User: Which surface of 4-hydroxybenzoyl-CoA thioesterase from Pseudomonadota does this antibody Fv cover?

Target: MHFRMPQKVTFKYCDPAGMVFYPRYFEMINDAIEAMFDAVLGWPFEEIHKDRSVPTAAIEVRFDAPSRHGDLLHLDLTLMRIGRTSMALQSQAACAAETRFRAEQTLVCVGPDGRPEPWPDPVRDKVTKLLEGRP

Starting Fv: VH: QITLKESGPTLVKPTQTLTLTCTVSGFSLTEYSVHWIRQPPGKALEWLGVIRRNGIKYYNAAFMSRLTITKDNSKNQVVLTMNNMDPVDTATYYCARSEGVGTPLDYWGQGTLVTVSS VL: DIQMTQSPSSLSASVGDRVTITCKASQDILILLAWYQQKPGKAPKLLIYDADDRFTGVPDRFSGSGYGTDFTFTISSLQPEDIATYFCQQYLSIPYTFGQGTKLEIK

Predicted structure:
């Protein structure tokens, strides 16, 4: 795990029964990725969005167990690989020792015309260092 | 060293069930996906299915009714079961690894030829 | 399903030649395309992923390019050990699908 983000399940994430409505998990995933880009990669989304973007090309999520209003989750992000314009990562949310969801996704760095562009060298260097020792 | 190795019978009679085991080394099944692919003699590769790190399975719709993929993370084994084999199912069967959705098949096993005949 | 159409089906070239193989996807697959080399009687080996990234240990004479639906694989200077069949493959959506292959011969 390369980045951990705490996430309290506040009322806005919940349906009338007090359980997380599943699209809200995608908001939590995106918020964690944004936080990681800022804190770990040194390239916050507000800088990225001046002239490019980092869309998700593919995402898969498994919802292992429900989360309820008041739960304290932590979202763990793990970088898996970086290509010239792509980045593969996994995420997992847990409350205490219980897994709540697991996700996998590939991001692509794209320019203003929507075509793939390389990651900035400082970003690539940081990800490459984090990936040292991965099989 | 990352390795995958397919093992199981090389000859199966029509209507029988094929069971193949992929034994992996150098990586954890809790972090990587394993796919099954086959190649009929002289033909293109056919993707059969995948088991994800979290245990979710996806099958090619063409084989879905006959196909089961399971794994045992602690034994480093992924098992393919294919029911009701037919001579057209004669192929080399491969297991291969990926990092997850939107990623390539980076390491492959050597493959095992399965012949389906009387 | 996403169809992958490869061209040509077979190719004969001399050592030192520049070789080009194309692959067309039936729909936009962004950059999620790989190229594999398969020598006779062997398993495929990953050469190029994400359209243009060389996999670990792959010689720099192998390259890829493309985005969307049209992709190209190039061997800049053909070597004797490059005799193989080459396949493209998309991994945007399941089922993953492969091109029919290009058989490369030295002559």
């Amino acid at each position: 795990m390369h980045f951990r983000m705490p996430q309290k399940v506040t009322f806005k994430y919940c349906d009338p029964a007090g359980m997380v409505f599943y699209p809200r998990y995608f908001e939590m995933i995106n918020d964690a990725i944004e936080a990681m880009f800022d804190a770990v990669l040194g390239w916050p989304f507000e800088e990225i969005h001046k002239d490019r973007s980092v869309p998700t090309a593919a995402i898969e999520v498994r919802f292992d167990a429900p989360s309820r209003h008041g739960d304290l989750l932590h979202l763990d992000l793990t970088l898996m690989r970086i290509g010239r314009t792509s980045m593969a990562l996994q995420s997992q949310a847990a409350c205490a020792a219980e897994t709540r969801f697991r996700a996998e996704q590939t991001l692509v760095c794209v320019g203003p015309d929507g075509r793939p562009e390389p990651w900035p060298d400082p970003v690539r260097d940081k990800v490459t260092k984090l990936l040292e020792g991965r099989p | 060293q990352i390795t995958l190795k397919e093992s199981g019978p090389t000859l199966v009679k029509p209507t029988q069930t094929l069971t193949l085991t992929c034994t992996v080394s150098g990586f954890s099944l809790t972090e990587y996906s394993v796919h099954w692919i086959r190649q009929p003699p002289g033909k293109a590769l056919e993707w059969l299915g995948v088991i994800r790190r979290n245990g979710i399975k996806y099958y090619n719709a063409a084989f879905m009714s006959r196909l089961t993929i399971t794994k045992d993370n602690s034994k480093n084994q992924v098992v393919l079961t294919m029911n009701n084999m037919d001579p057209v199912d004669t192929a080399t069967y491969y297991c291969a690894r990926s990092e997850g959705v939107g990623t390539p098949l980076d390491y492959w096993g050597q493959g095992t030829l399965v012949t389906v005949s009387s | 399903d996403i169809q992958m159409t490869q061209s040509p089906s077979s190719l004969s070239a001399s050592v030192g030649d520049r070789v080009t193989i194309t692959c067309k996807a039936s729909q936009d697959i962004l950059i999620l395309l790989a190229w594999y080399q398969q020598k006779p009687g062997k398993a495929p080996k990953l050469l190029i992923y994400d359209a243009d990234d060389r996999f670990t240990g792959v010689p720099d004479r192998f390259s890829g390019s493309g985005y969307g639906t049209d992709f190209t694989f190039t061997i800049s200077s053909l070597q004797p050990e490059d005799i193989a069949t080459y396949f493209c493959q998309q991994y945007l959506s399941i089922p993953y699908t492969f091109g029919q292959g290009t058989k490369l011969e030295i002559k």

Model: It covers a stretch of beta strands, neighboring loops and the C-terminal tail, a surface mixing small or hydrophobic side chains with arginines and glutamates. The structures and binding effects here are a prediction model's presumably reasonable guesses, and none is measured. Numbering is sequential along each chain.

User: What does heavy-chain S33Y + light-chain D50L do?

Model: It is predicted to be very harmful. Heavy-chain S33 in CDR-H1 has no stable contact, while light-chain D50 in CDR-L2 hydrogen-bonds to target S86, which leucine's side chain cannot do. The mutant cannot be placed reliably, so the cause stays uncertain.

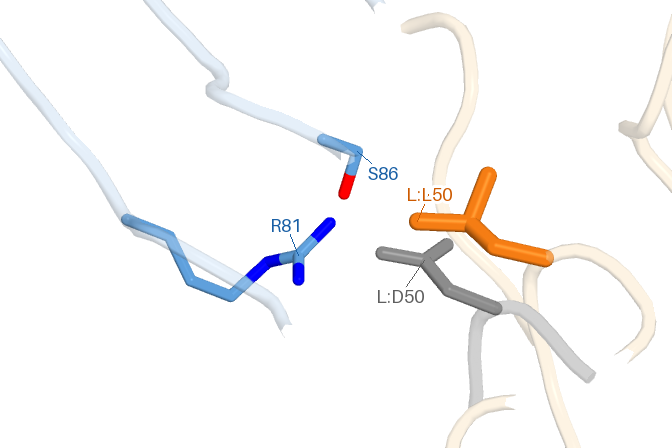
Light-chain D50L near target R81 and S86, with the old side chain gray, the new one orange and target residues blue. Throughout, dashed lines are the polar contacts of just the one model drawn; the text follows the consensus of the predictions, so the two can differ.

User: And heavy-chain N54E+G100Y?

Model: Predicted binding diminishes sharply. N54 in CDR-H2 rests against target R62 and R102, and G100 in CDR-H3 grazes target E104. Tyrosine may not fit where glycine sits, but there is no dependable mutant structure to check.

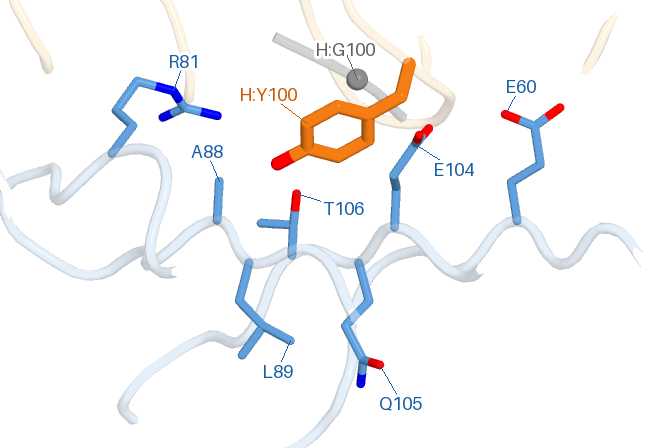
Heavy-chain G100Y with target A88, E104 and T106.

User: What about heavy-chain R52N+R97K?

Model: This pair is predicted to be harmful. R52 in CDR-H2 forms a salt bridge with target E60, which neutral asparagine cannot keep, and R97 in CDR-H3 brushes target P135. How the mutant docks is unclear.

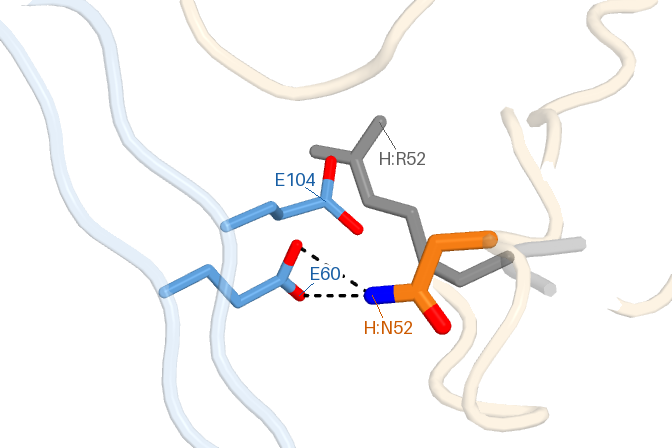
Heavy-chain R52N with target E60 and E104.

User: How does heavy-chain E99W+V101K fare?

Model: It is predicted to diminish binding greatly. In CDR-H3, E99 pairs with target R81, while V101 lies against target A58, I59, E60 and E104 and hydrogen-bonds through its backbone to target E104 and T106. Added bulk or a buried charge might disrupt this fit, though no reliable complex emerges.

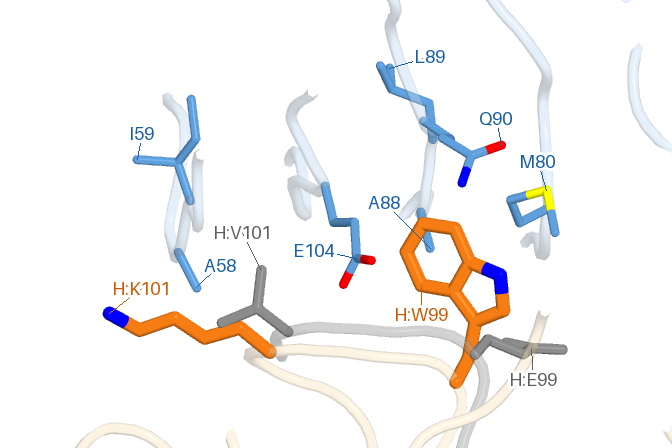
Heavy-chain E99W+V101K with target A58, I59, M80 and E104.

User: And heavy-chain R53F+Y58T?

Model: A large boost in binding is predicted, and this becomes the parent sequence. In CDR-H2, R53 makes polar bonds to target Q90, A103 and E104; F53 instead packs against these and R102. T58 gives up the tyrosine's hydrogen bond to target E60. Heavy-chain N54 now bonds to that glutamate, and heavy-chain R52 switches its salt bridge to target E104. The ring plausibly suits the hydrocarbon stems of long polar side chains, though either mutation could drive the gain.

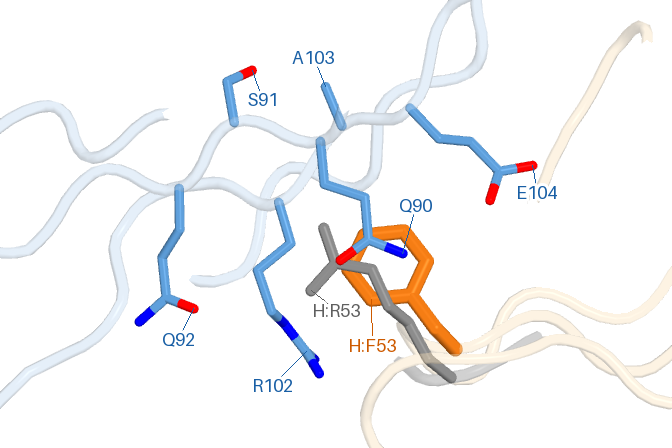
Heavy-chain R53F with target Q90, R102, A103 and E104.

User: What happens with heavy-chain G100N+D106E?

Model: The mutant is predicted to be very harmful. In CDR-H3, E106 keeps the aspartate's salt bridge to target R81, and N100 adds hydrogen bonds to target Q90 and Q105. However, heavy-chain I2 and F27 lose target P135, and heavy-chain E31 loses Q90, suggesting that the new contacts shift the antibody.

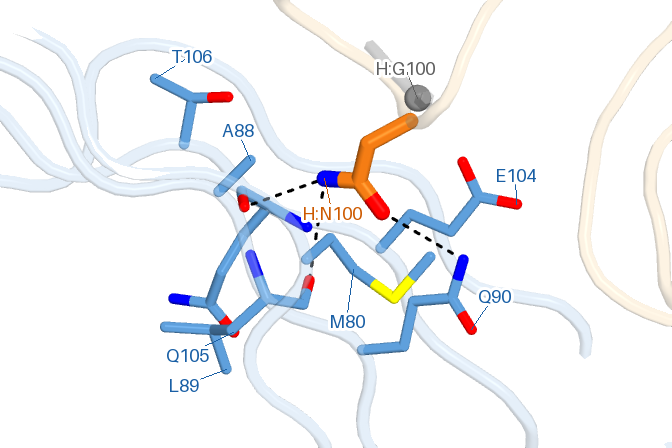
Heavy-chain G100N with target A88, Q90, E104 and Q105.

User: And heavy-chain E99A alone?

Model: It is predicted to be helpful and joins the parent sequence. Glutamate contacts target M80 and pairs with R81, whereas alanine only skims the surface. Heavy-chain R52 regains its bridge to target E60. Since heavy-chain D106 already pairs with R81, the glutamate may cost more to bury than it returns.

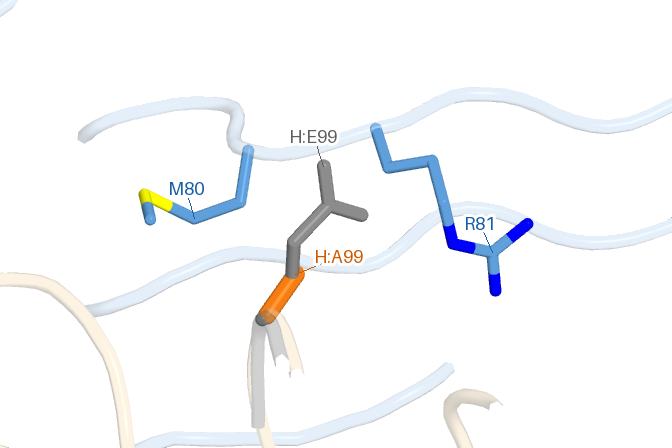
Heavy-chain E99A with target M80 and R81.

User: What about heavy-chain Y32M+F53R?

Model: Binding is predicted to diminish steeply. Y32 in CDR-H1 rests on target M80 and P135 and hydrogen-bonds to R134 and the P135 backbone; methionine keeps none of this. The restored arginine leaves the phenylalanine's patch for target M80. Either loss could matter.

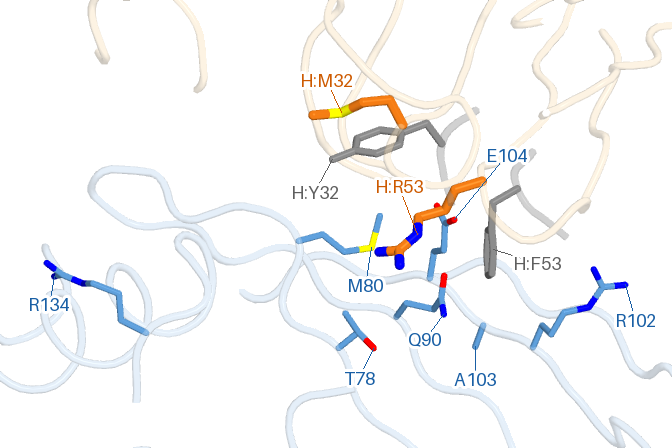
Heavy-chain Y32M+F53R with target M80, Q90, E104 and R134.

User: And heavy-chain Y32W?

Model: This is predicted to be very harmful. Tryptophan still touches target M80 but loses R134 and P135. Tyrosine's shape and hydroxyl therefore seem to hold the tail in a way the larger ring cannot.

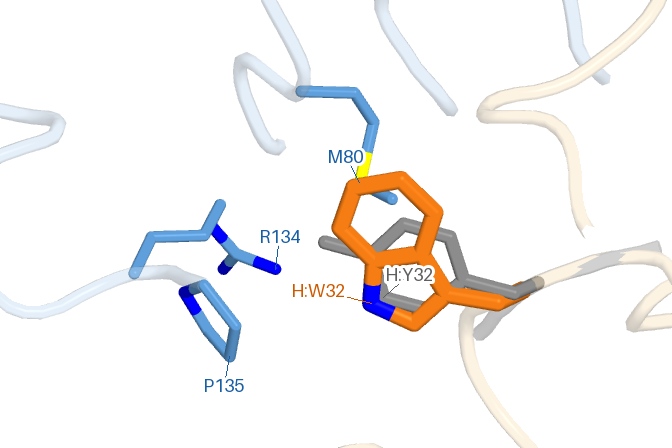
Heavy-chain Y32W with target M80, R134 and P135.

User: How about heavy-chain P104E + light-chain I31T?

Model: The pair is predicted to be harmless, without improving on the parent sequence, which stays. In CDR-H3, glutamate turns a glancing contact with target R81 into a salt bridge. In CDR-L1, threonine keeps target P116 and hydrogen-bonds to T85. Heavy-chain R52 loses its bridge to target E60, perhaps offsetting these gains.

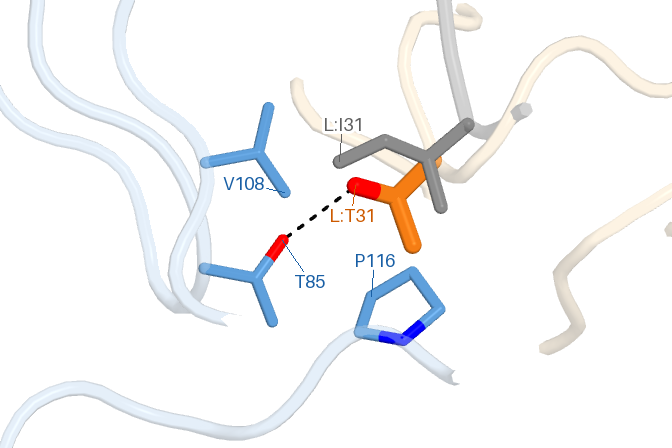
Light-chain I31T with target T85, V108 and P116.

User: What does heavy-chain E31S do?

Model: It is predicted to diminish binding. This CDR-H1 position keeps its backbone hydrogen bond to target Q90 but loses its salt bridge to R134. Heavy-chain I2, F27 and Y32 also lose tail contacts, so the charge probably helps anchor the tail.

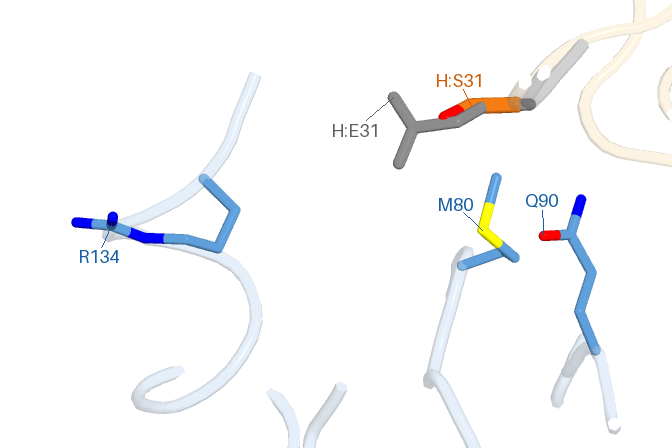
Heavy-chain E31S with target M80, Q90 and R134.

User: And heavy-chain I56D+G102Q?

Model: Predicted binding falls far below that of the parent sequence. In CDR-H2, aspartate keeps isoleucine's contact with target R62 and adds a salt bridge. In CDR-H3, glutamine presses on target A58, which glycine only grazes. Heavy-chain V101 loses target I59, and light-chain Y67 loses target P116. Crowding is possible, but the contacts hardly explain so large a drop.

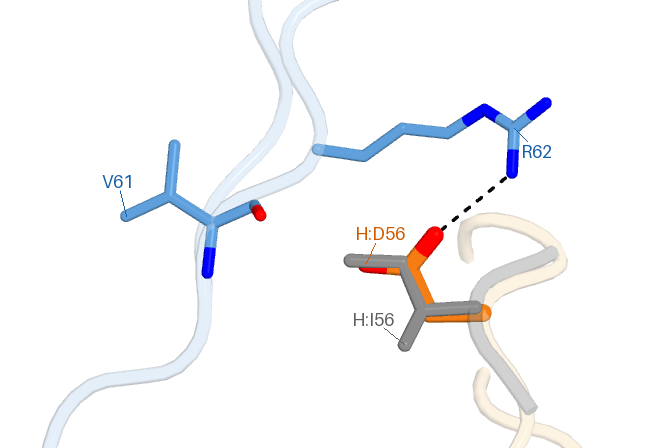
Heavy-chain I56D with target V61 and R62.

User: What about light-chain L32F+F55E?

Model: These mutations are predicted to boost binding and enter the parent sequence. In CDR-L1, leucine scarcely reaches target A57, whereas phenylalanine lies against A57 and T106. In CDR-L2, glutamate replaces a ring lacking stable contact and forms a salt bridge with target R81. Fuller packing and charge pairing may both contribute.

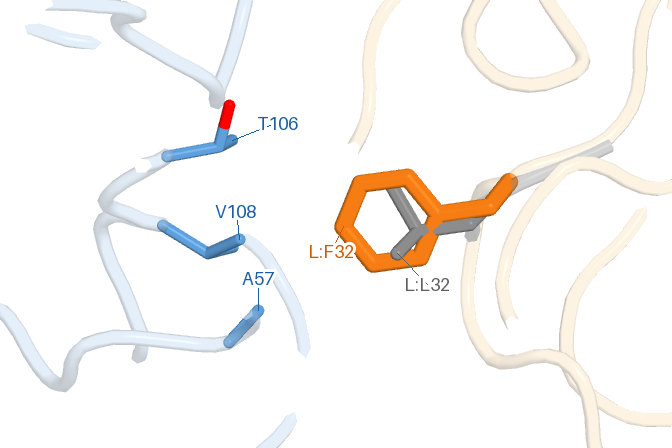
Light-chain L32F with target A57, T106 and V108.

User: And heavy-chain I56H?

Model: Little change in binding is predicted, so isoleucine stays. Histidine trades packing against target R62 for packing and a hydrogen bond with E60, apparently an even exchange.

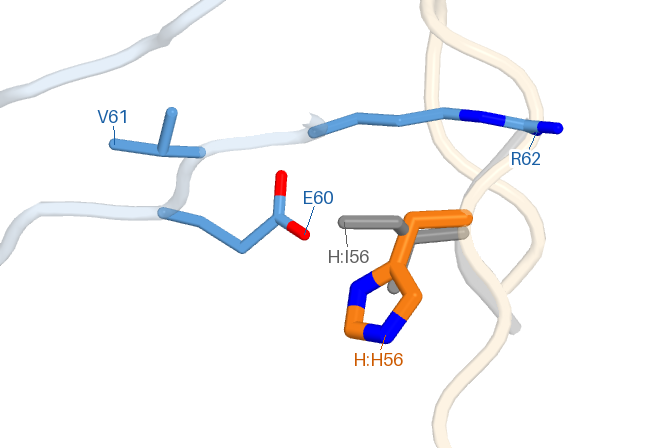
Heavy-chain I56H with target E60, V61 and R62.

User: How does heavy-chain Y32S+G55F fare?

Model: It is predicted to be harmful. Serine loses the tyrosine's hold on target M80, R134 and P135. Phenylalanine in CDR-H2 only brushes target R62, as glycine does, along with R102. The missing tyrosine is the likelier cause, given Y32W, although this mutant does not isolate it.

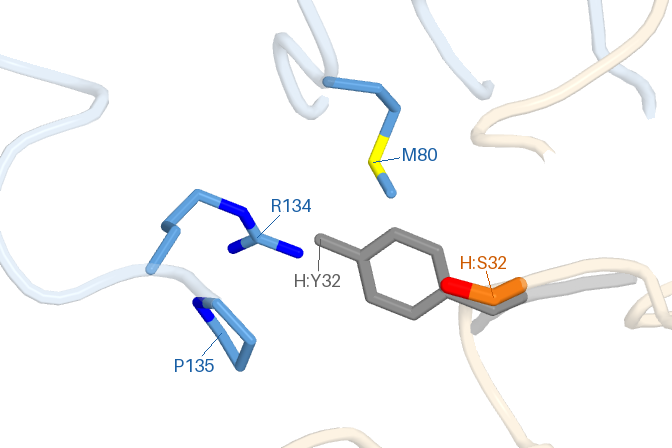
Heavy-chain Y32S with target M80, R134 and P135.

User: And heavy-chain G100A?

Model: This mutation is predicted to be harmless, with no gain to carry forward. The methyl group firms up contact with target E104, while heavy-chain R52 loses its bridge to target E60 and heavy-chain V101 loses target Q105. There seems to be room for alanine, though perhaps not for asparagine or tyrosine.

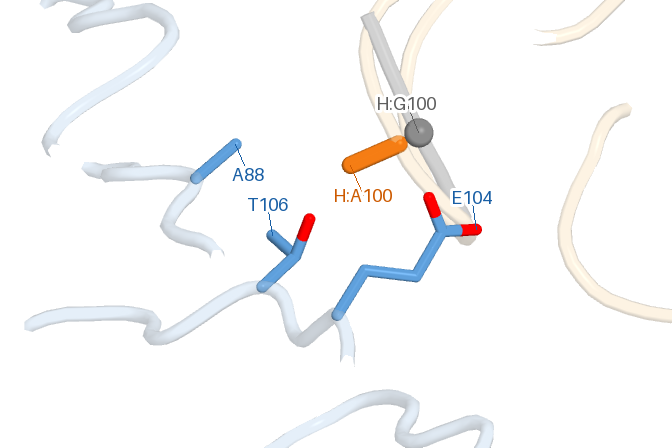
Heavy-chain G100A with target A88, E104 and T106.

User: Which design ranks best overall?

Model: The one with heavy-chain R53F+Y58T+E99A and light-chain L32F+F55E. It is predicted to bind far better than the start, with a confidently modelled interface.

Its sequence: VH: QITLKESGPTLVKPTQTLTLTCTVSGFSLTEYSVHWIRQPPGKALEWLGVIRFNGIKTYNAAFMSRLTITKDNSKNQVVLTMNNMDPVDTATYYCARSAGVGTPLDYWGQGTLVTVSS VL: DIQMTQSPSSLSASVGDRVTITCKASQDILIFLAWYQQKPGKAPKLLIYDADDRETGVPDRFSGSGYGTDFTFTISSLQPEDIATYFCQQYLSIPYTFGQGTKLEIK

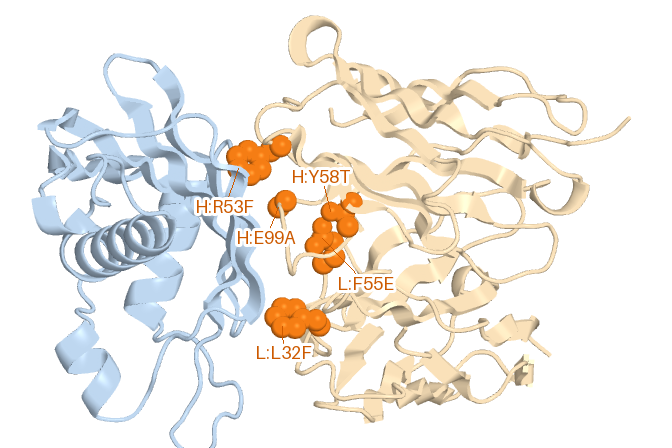
The whole final complex, with the target pale blue, the binder pale orange and side chains that differ from the start as orange spheres.

User: What does this target want from a binder?

Model: Over the strands, the predictions favor hydrophobic side chains: heavy-chain F53 against target Q90 and R102 to E104, heavy-chain V101 against target A58 and I59, and light-chain F32 against target A57 and T106. Support for each comes from paired mutations. Single mutations support tyrosine at heavy-chain 32 and glutamate at heavy-chain 31 for holding the target's tail, and alanine over glutamate at heavy-chain 99.

The favored design also matches charges, with heavy-chain D106 and light-chain E55 at target R81, and heavy-chain R52 at target E60 and E104. The predictions argue against loosening the tail and, less directly, against large side chains at heavy-chain 99 to 102. They do not favor adding hydrogen bonds or salt bridges for their own sake, since these can come at the expense of contacts elsewhere.